Tuning a minibinder against an Activator of Hsp90 ATPase homologue domain

The target is an Activator of Hsp90 ATPase homologue 1/2-like C-terminal domain-containing protein, or possibly one domain of it: MVQKTKVNAPEGKQELTIIRDFDLPVVLVYKAYTEAEFVAQWMGTTVLKLENRNHGSYAFETSHEGQVMFKANGTIHKVIPDQEIVRTFEMEGMAMGVQLEFLHFEKVSHDKSKLTIQIVYKSEKHRAEQLKLPFAYGLNRAHDKLEEILTDVK

The starting design is a 73-residue minibinder: MKSPLQREFERLLRRVMRGKGEPPPTEAEFEMLYEGFLDFREILEVFDTPPSIRRAMLKLLIMALGPPFFLPD

Co-folded model of the target and the binder:
């Protein structure tokens, strides 16, 4: 199984880096992360709010058969359109706690782009709790869905 | 030999993948996801009212496989 989304988690650190190449223009990858309709589709979640602006906030809620399974929220410190988002993220009630995320969107060519996400946790122990879960597997599947959905937008 | 808990998880995993239109899980996928479930279950046990075993399985599988989430017969 080839996994295009890669996670680099150096031993002894409280941070990790996620890297994914997309066969999409960078503008579309940025839209996928910042427009509620796209976020809802590729993440399979309900977007309660998404204020993609400096000092905005966001909240997601994932349900199954009428029951809330996950809730996530965060604040956006800074956005640079098509280039960068700096935000917090927290999956509510989970051991990882709040994390700081630096999302960098890079144009590679008119139809190819690279997403790099640096995540900083509260401590090495908080990152260790994240690494116990199959989140890289799940994120890669979500990124594949993102690419599929946005390819159909052309 | 799979335990009763492993068999229950495998049955649910196979149903989820069938509902998503995907082939059955490989042995490696089963092992990775089941270990993730055991770790996730330990994480959840620190809460005053932890979810049922089935609910914990579903939460792990939503995290790993993503919606849409259908459970065919």
């Amino acid at each position: 199984m080839v996994q295009k989304t890669k996670v680099n988690a150096p031993e002894g650190k409280q941070e990790l880096t996620i890297i994914r190449d997309f066969d999409l223009p960078v503008v579309l990858v940025y839209k996928a992360y910042t427009e509620a309709e796209f976020v809802a589709q590729w993440m399979g979640t309900t977007v309660l709010k998404l204020e993609n602006r400096n000092h905005g906030s966001y909240a997601f809620e994932t349900s199954h058969e009428g029951q809330v399974m996950f809730k996530a929220n965060g604040t956006i410190h800074k956005v640079i359109p098509d280039q960068e988002i700096v935000r917090t993220f927290e999956m509510e009630g989970m051991a990882m706690g709040v994390q700081l995320e630096f999302l960098h969107f890079e144009k590679v060519s008119h139809d190819k782009s690279k997403l790099t996400i640096q995540i900083v946790y509260k401590s090495e122990k908080h990152r260790a709790e994240q690494l116990k879960l199959p989140f890289a597997y799940g994120l890669n599947r979500a990124h594949d869905k993102l690419e599929e959905i946005l390819t159909d937008v052309k | 030999m799979k335990s009763p808990l492993q068999r229950e998880f495998e049955r649910l995993l196979r149903r989820v993948m069938r509902g998503k239109g995907e082939p059955p899980p490989t042995e490696a996928e089963f092992e990775m996801l089941y270990e993730g479930f055991l770790d996730f279950r330990e994480i959840l046990e620190v809460f005053d009212t932890p979810p049922s075993i089935r609910r914990a399985m579903l939460k792990l599988l939503i995290m790993a496989l993503g919606p849409p989430f259908f459970l065919p017969d």

The target site spans a strand region (His64, Gln67, Met69, Phe70), loops carrying Met94, Leu133 and Pro134, and a helix bearing Tyr137 and Arg141. The binder meets it mainly through helices 2 and 3.

All structures and outcomes here are computed rather than measured, so real binding may differ. Each design is compared with the working design, the best so far, and its substitutions carry forward only if it improves on it.

Q: What happens with Lys20Arg and Leu71Val?

A: The design is predicted to bind far worse. Binder Lys20, in helix 1, sits near the like-charged target Arg141, while the binder's loop residue Leu71 grazes target His64 and Glu65. The variant cannot be placed reliably, and these contacts do not explain why.

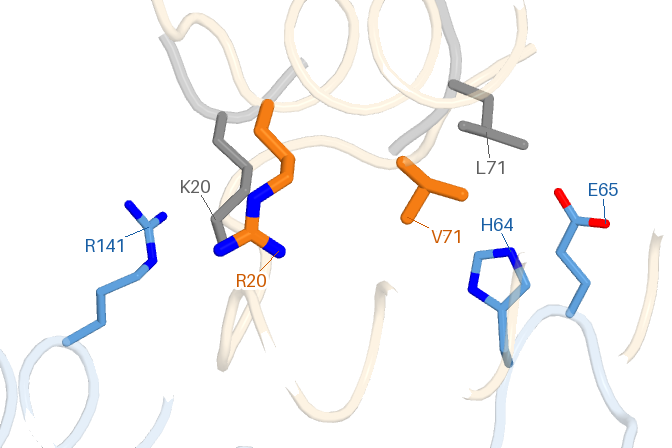
Lys20Arg and Leu71Val near target His64, Glu65 and Arg141, with old side chains gray, new ones orange and target residues blue. The close-ups each come from a single predicted structure, whose polar contacts are dashed; some don't hold up in repeat predictions, and the text doesn't count them.

Q: What about Ala64Asp with Pro67Gln?

A: The predicted effect is strongly negative, with no dependable binding pose. Binder Ala64, in helix 3, brushes target Pro134 and Tyr137, and binder Pro67 rests on target Gly44. Burying a charge or loosening the proline's loop could be responsible.

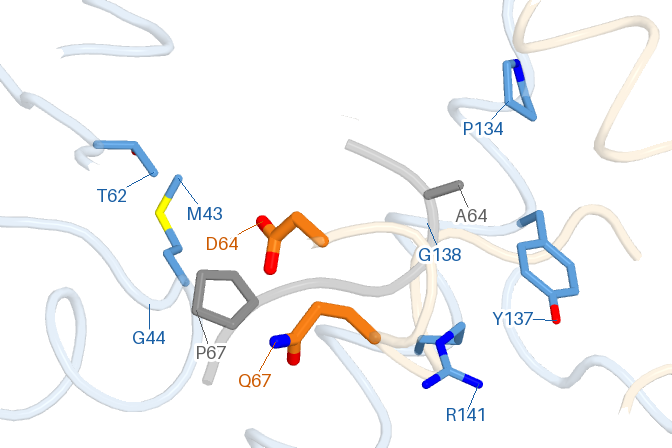
Ala64Asp and Pro67Gln, laid onto the earlier pose, near target Gly44, Pro134 and Tyr137.

Q: How do Arg55Phe, Phe69Pro and Phe70His fare?

A: They are predicted to be advantageous and enter the working design. In helix 3, position 55 gives up hydrogen bonds to target Gln67 and Val68 and lays a ring against Gln67 and Met69, a plausible match for greasy methionine. In the binder's tail, Pro69 loses the packing on target His64, but neighboring Pro68 gains a backbone hydrogen bond to it, and His70 makes only light contact. The credit cannot be divided.

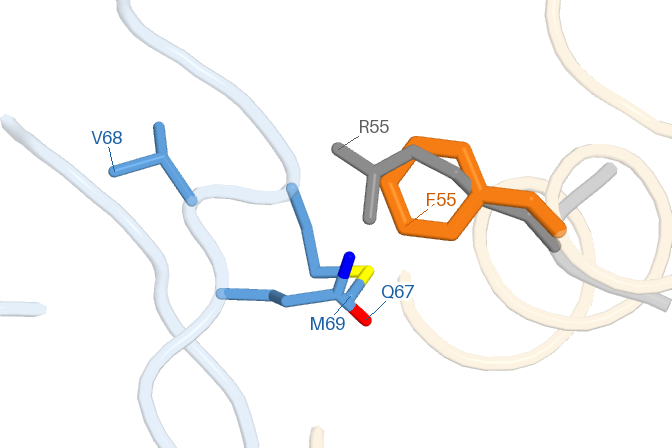
Arg55Phe beside target Gln67, Val68 and Met69.

Q: What do Ile43Leu, Phe55Trp and Ile62Ala do?

A: This design is predicted to bind worse. The tryptophan reaches target His64, but the alanine gives up close packing on target His64, Met69 and Phe70, and the leucine, in helix 2, only skims target Leu133. The lost packing probably outweighs the larger ring.

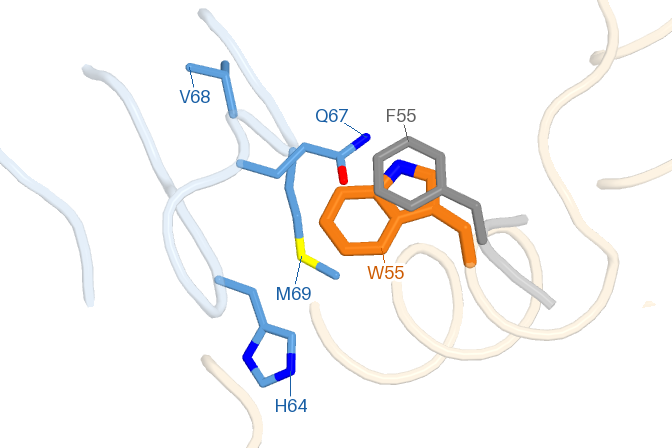
Phe55Trp beside target His64, Gln67 and Met69.

Q: And Asp39Ala with His70Phe?

A: The pair is predicted to be tolerated, without gain, and is not kept. Position 39, in helix 2, leans on target Lys132 either way, suggesting its charge is dispensable. Both rings at position 70 merely graze target His64 and Glu65.

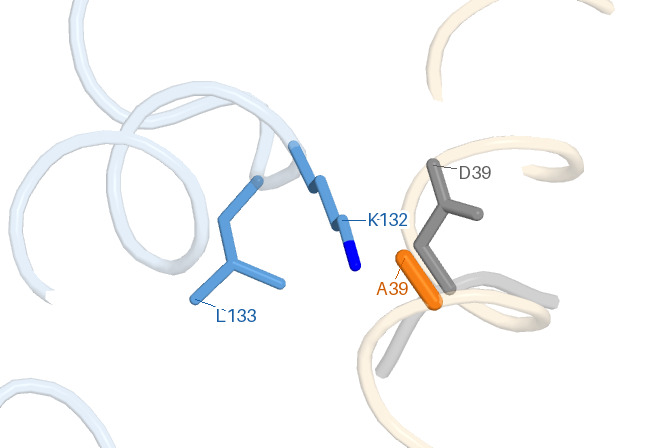
Asp39Ala beside target Lys132 and Leu133.

Q: What follows from Lys59Gln and Ala64Val?

A: The predicted effect is positive, and both helix 3 substitutions are kept. Glutamine preserves the hydrogen bond to the target's Met69 backbone while its packing shifts from target Phe70 to Met69. Valine presses on target Pro134 and Tyr137, which alanine hardly reaches, so a little more nonpolar bulk may fill a gap.

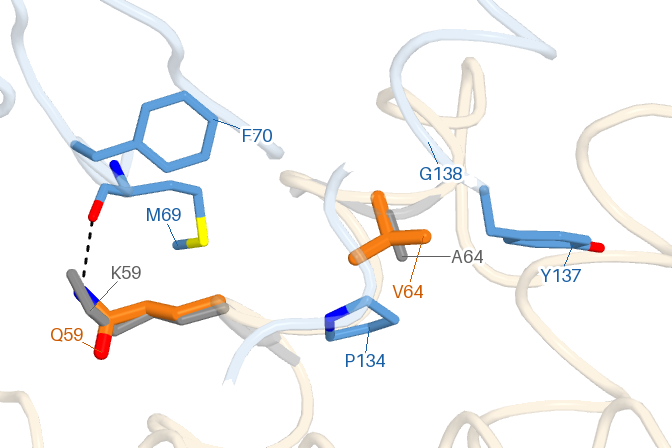
Ala64Val and Lys59Gln with target Met69, Phe70, Pro134 and Tyr137.

Q: How does Phe40Gly with Leu60Tyr compare?

A: It is predicted to bind about as well, so the working design stands. Glycine removes a helix 2 ring from target Met94 and Leu133, while tyrosine, in helix 3, firms up a faint contact with target Leu133 and Pro134. Loss and gain may cancel.

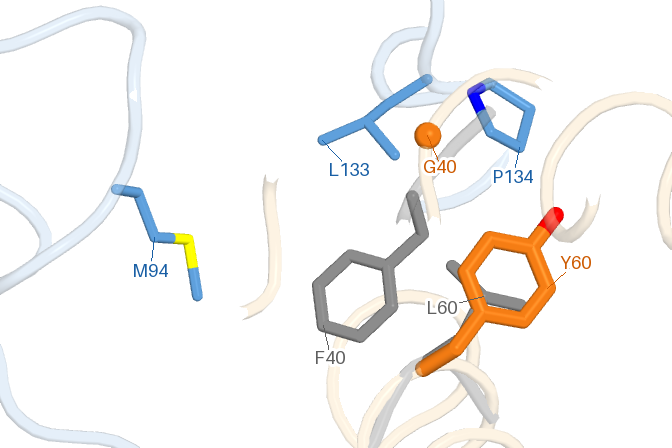
Leu60Tyr and Phe40Gly with target Met94, Leu133 and Pro134.

Q: What about Lys20Gly, Glu45Leu and His70Asn?

A: Together they are predicted to be severely damaging, leaving the binder's placement uncertain. Beforehand, the binder's loop residue Glu45 lies against target Gly93 and Met94, with a backbone hydrogen bond to Gly93, while positions 20 and 70 make little contact. A disturbed loop or a glycine-weakened helix 1 might be the cause.

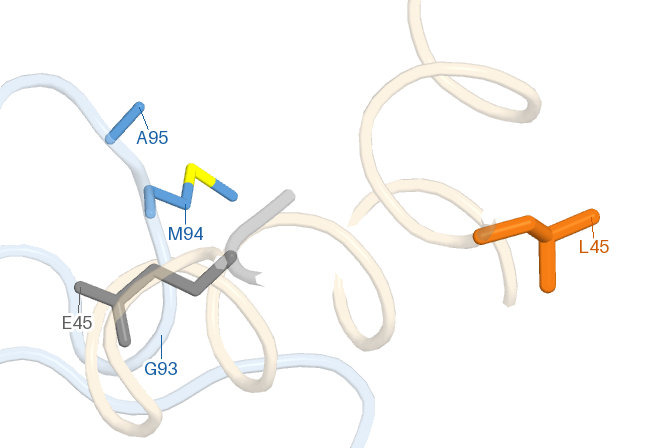
Glu45Leu, laid onto the earlier pose, near target Gly93, Met94 and Ala95.

Q: What do Met32Ser and Gln59Arg change?

A: The design is predicted to bind much worse. Arginine keeps glutamine's contacts with target Met69, but serine, in helix 2, loses methionine's hold on target Pro134 and Tyr137. Binder Ile62 also comes off target Phe70. The missing methionine is the likelier culprit.

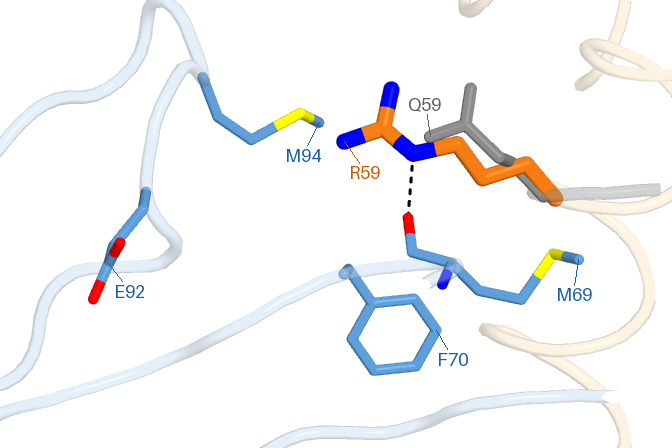
Gln59Arg near target Met69, Phe70 and Met94.

Q: How do Lys20Arg and Leu44Asn fare?

A: They are predicted to be advantageous and join the working design. At the end of helix 2, leucine hardly meets the target, whereas asparagine nestles against target Met94 and hydrogen bonds to the Ala95 backbone. Binder Arg20 remains near the like-charged target Arg141, so the asparagine seems the more probable contributor. This also casts suspicion on Leu71Val in the first design.

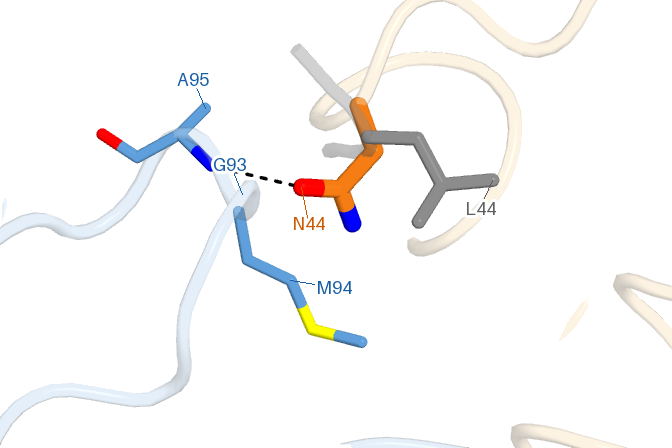
Leu44Asn beside target Gly93, Met94 and Ala95.

Q: What happens with Glu22Arg and Phe40Leu?

A: The predicted effect is sharply negative. The binder's loop residue Glu22 forms a salt bridge with target Arg141, and arginine replaces it with a likely repulsion, despite hydrogen bonding to target Tyr137. The leucine still covers target Met94 and adds Leu133, but binder Asn44 loses its hydrogen bond.

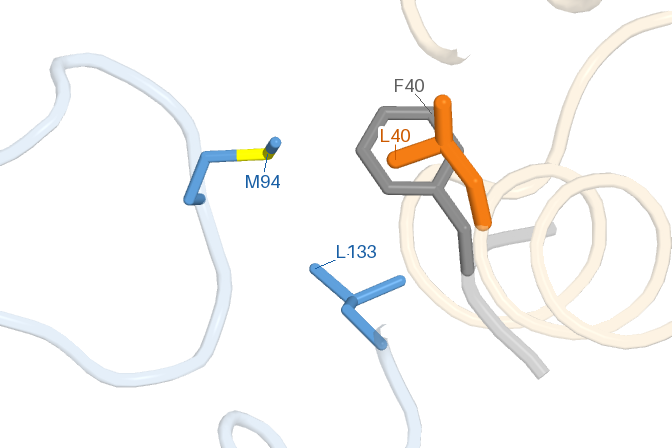
Phe40Leu beside target Met94 and Leu133.

Q: And Ile43Asn with Asn44Val?

A: The pair is predicted to be damaging. Position 43 leaves target Glu129 and Leu133 for Ala95, and the valine makes no lasting contact, forfeiting the hydrogen bond to the Ala95 backbone. The site appears to prefer the nonpolar side chain at 43 and the polar one at 44.

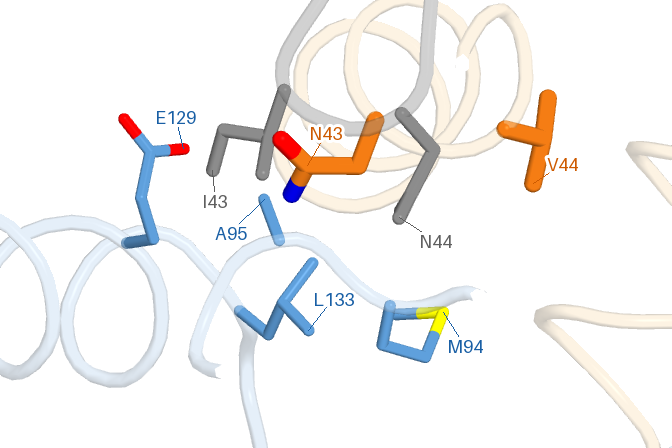
Ile43Asn and Asn44Val with target Met94, Ala95, Glu129 and Leu133.

Q: What if Asn44Val comes with Val64Asn?

A: This design is predicted to bind far worse and finds no reliable pose. It removes the amide that bonds to target Ala95 and puts a polar group where valine meets target Tyr137. As with Ala64Asp, polarity at 64 looks unwelcome, though neither substitution is tested alone.

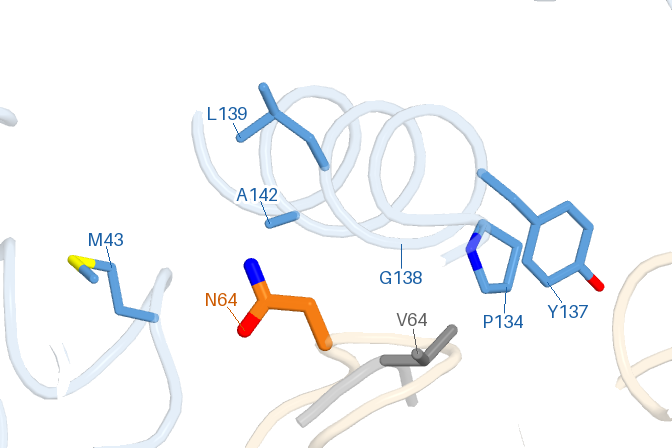
Val64Asn near target Pro134, Tyr137 and Gly138.

Q: How does Glu22Arg with Leu60Phe compare?

A: The predicted effect is strongly negative. Phenylalanine sits on target Pro134 as leucine does, but the salt bridge to target Arg141 again becomes a pairing of like charges. Two large losses now share Glu22Arg, which points to the charge reversal.

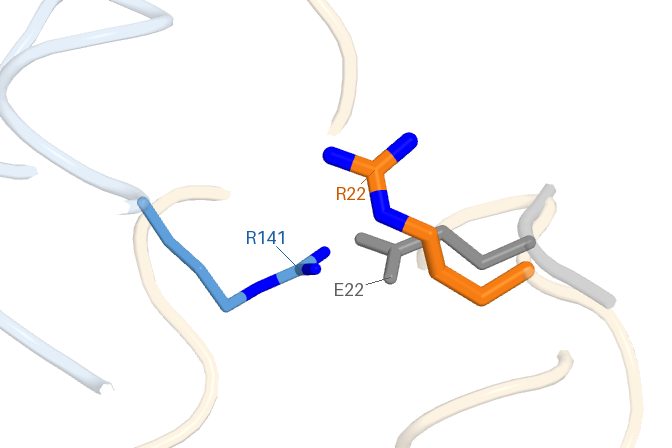
Glu22Arg beside target Arg141.

Q: What do Phe55Met, Ile62Met and Leu65Trp do?

A: These helix 3 substitutions are predicted to be very damaging. Position 55 keeps its partners, but 62 loses target His64 and 65 loses its backbone hydrogen bond to target Arg141. Binder Glu29 also lets go of target Tyr137, so the bulky tryptophan may be shifting the interface.

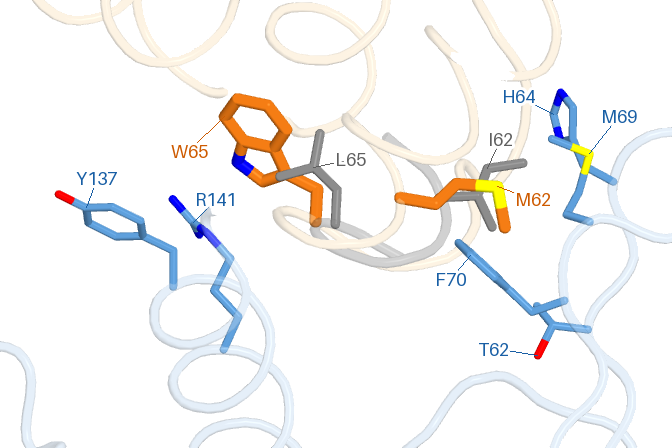
Ile62Met and Leu65Trp with target His64, Met69, Phe70 and Arg141.

Q: What about Phe55Leu with Leu60Pro?

A: The design is predicted to bind much worse. Leucine at 55 still meets target Gln67 and Met69, but position 60 loses target Pro134. Proline probably distorts helix 3, consistent with binder Ile62 slipping off target Phe70.

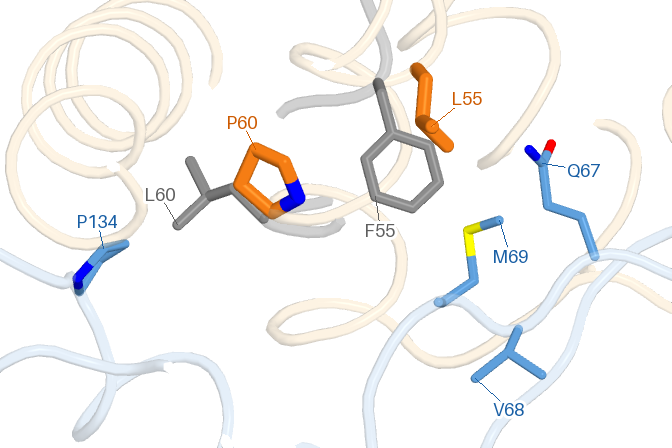
Phe55Leu and Leu60Pro with target Gln67, Met69 and Pro134.

The best design carries Lys20Arg, Leu44Asn, Arg55Phe, Lys59Gln, Ala64Val, Phe69Pro and Phe70His, and is predicted to bind far better than the start, with a confidently modelled interface: MKSPLQREFERLLRRVMRGRGEPPPTEAEFEMLYEGFLDFREINEVFDTPPSIRFAMLQLLIMVLGPPPHLPD

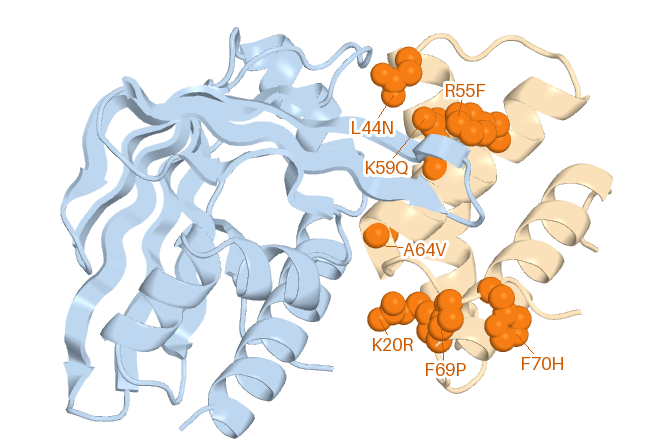
The final complex, with the target pale blue, the binder pale orange and the changed side chains as orange spheres.

The predictions favor a broad nonpolar face. Binder Phe55, Leu58 and Ile62 cover target Met69, binder Met32, Leu33, Leu60 and Val64 cover the target's Pro134 and Tyr137 patch, and binder Ile43 and Met63 reach target Leu133 and Phe70, respectively. They also favor polar anchors: an acid at 22 for target Arg141, and amides at 44 and 59 for the target backbone at Ala95 and Met69.

Because the substitutions come in groups, the warnings are inferences. The predictions argue against a positive charge at 22, small side chains at 32 or 62, polar ones at 43 or 64, valine at 44, great bulk at 65, and proline within helix 3.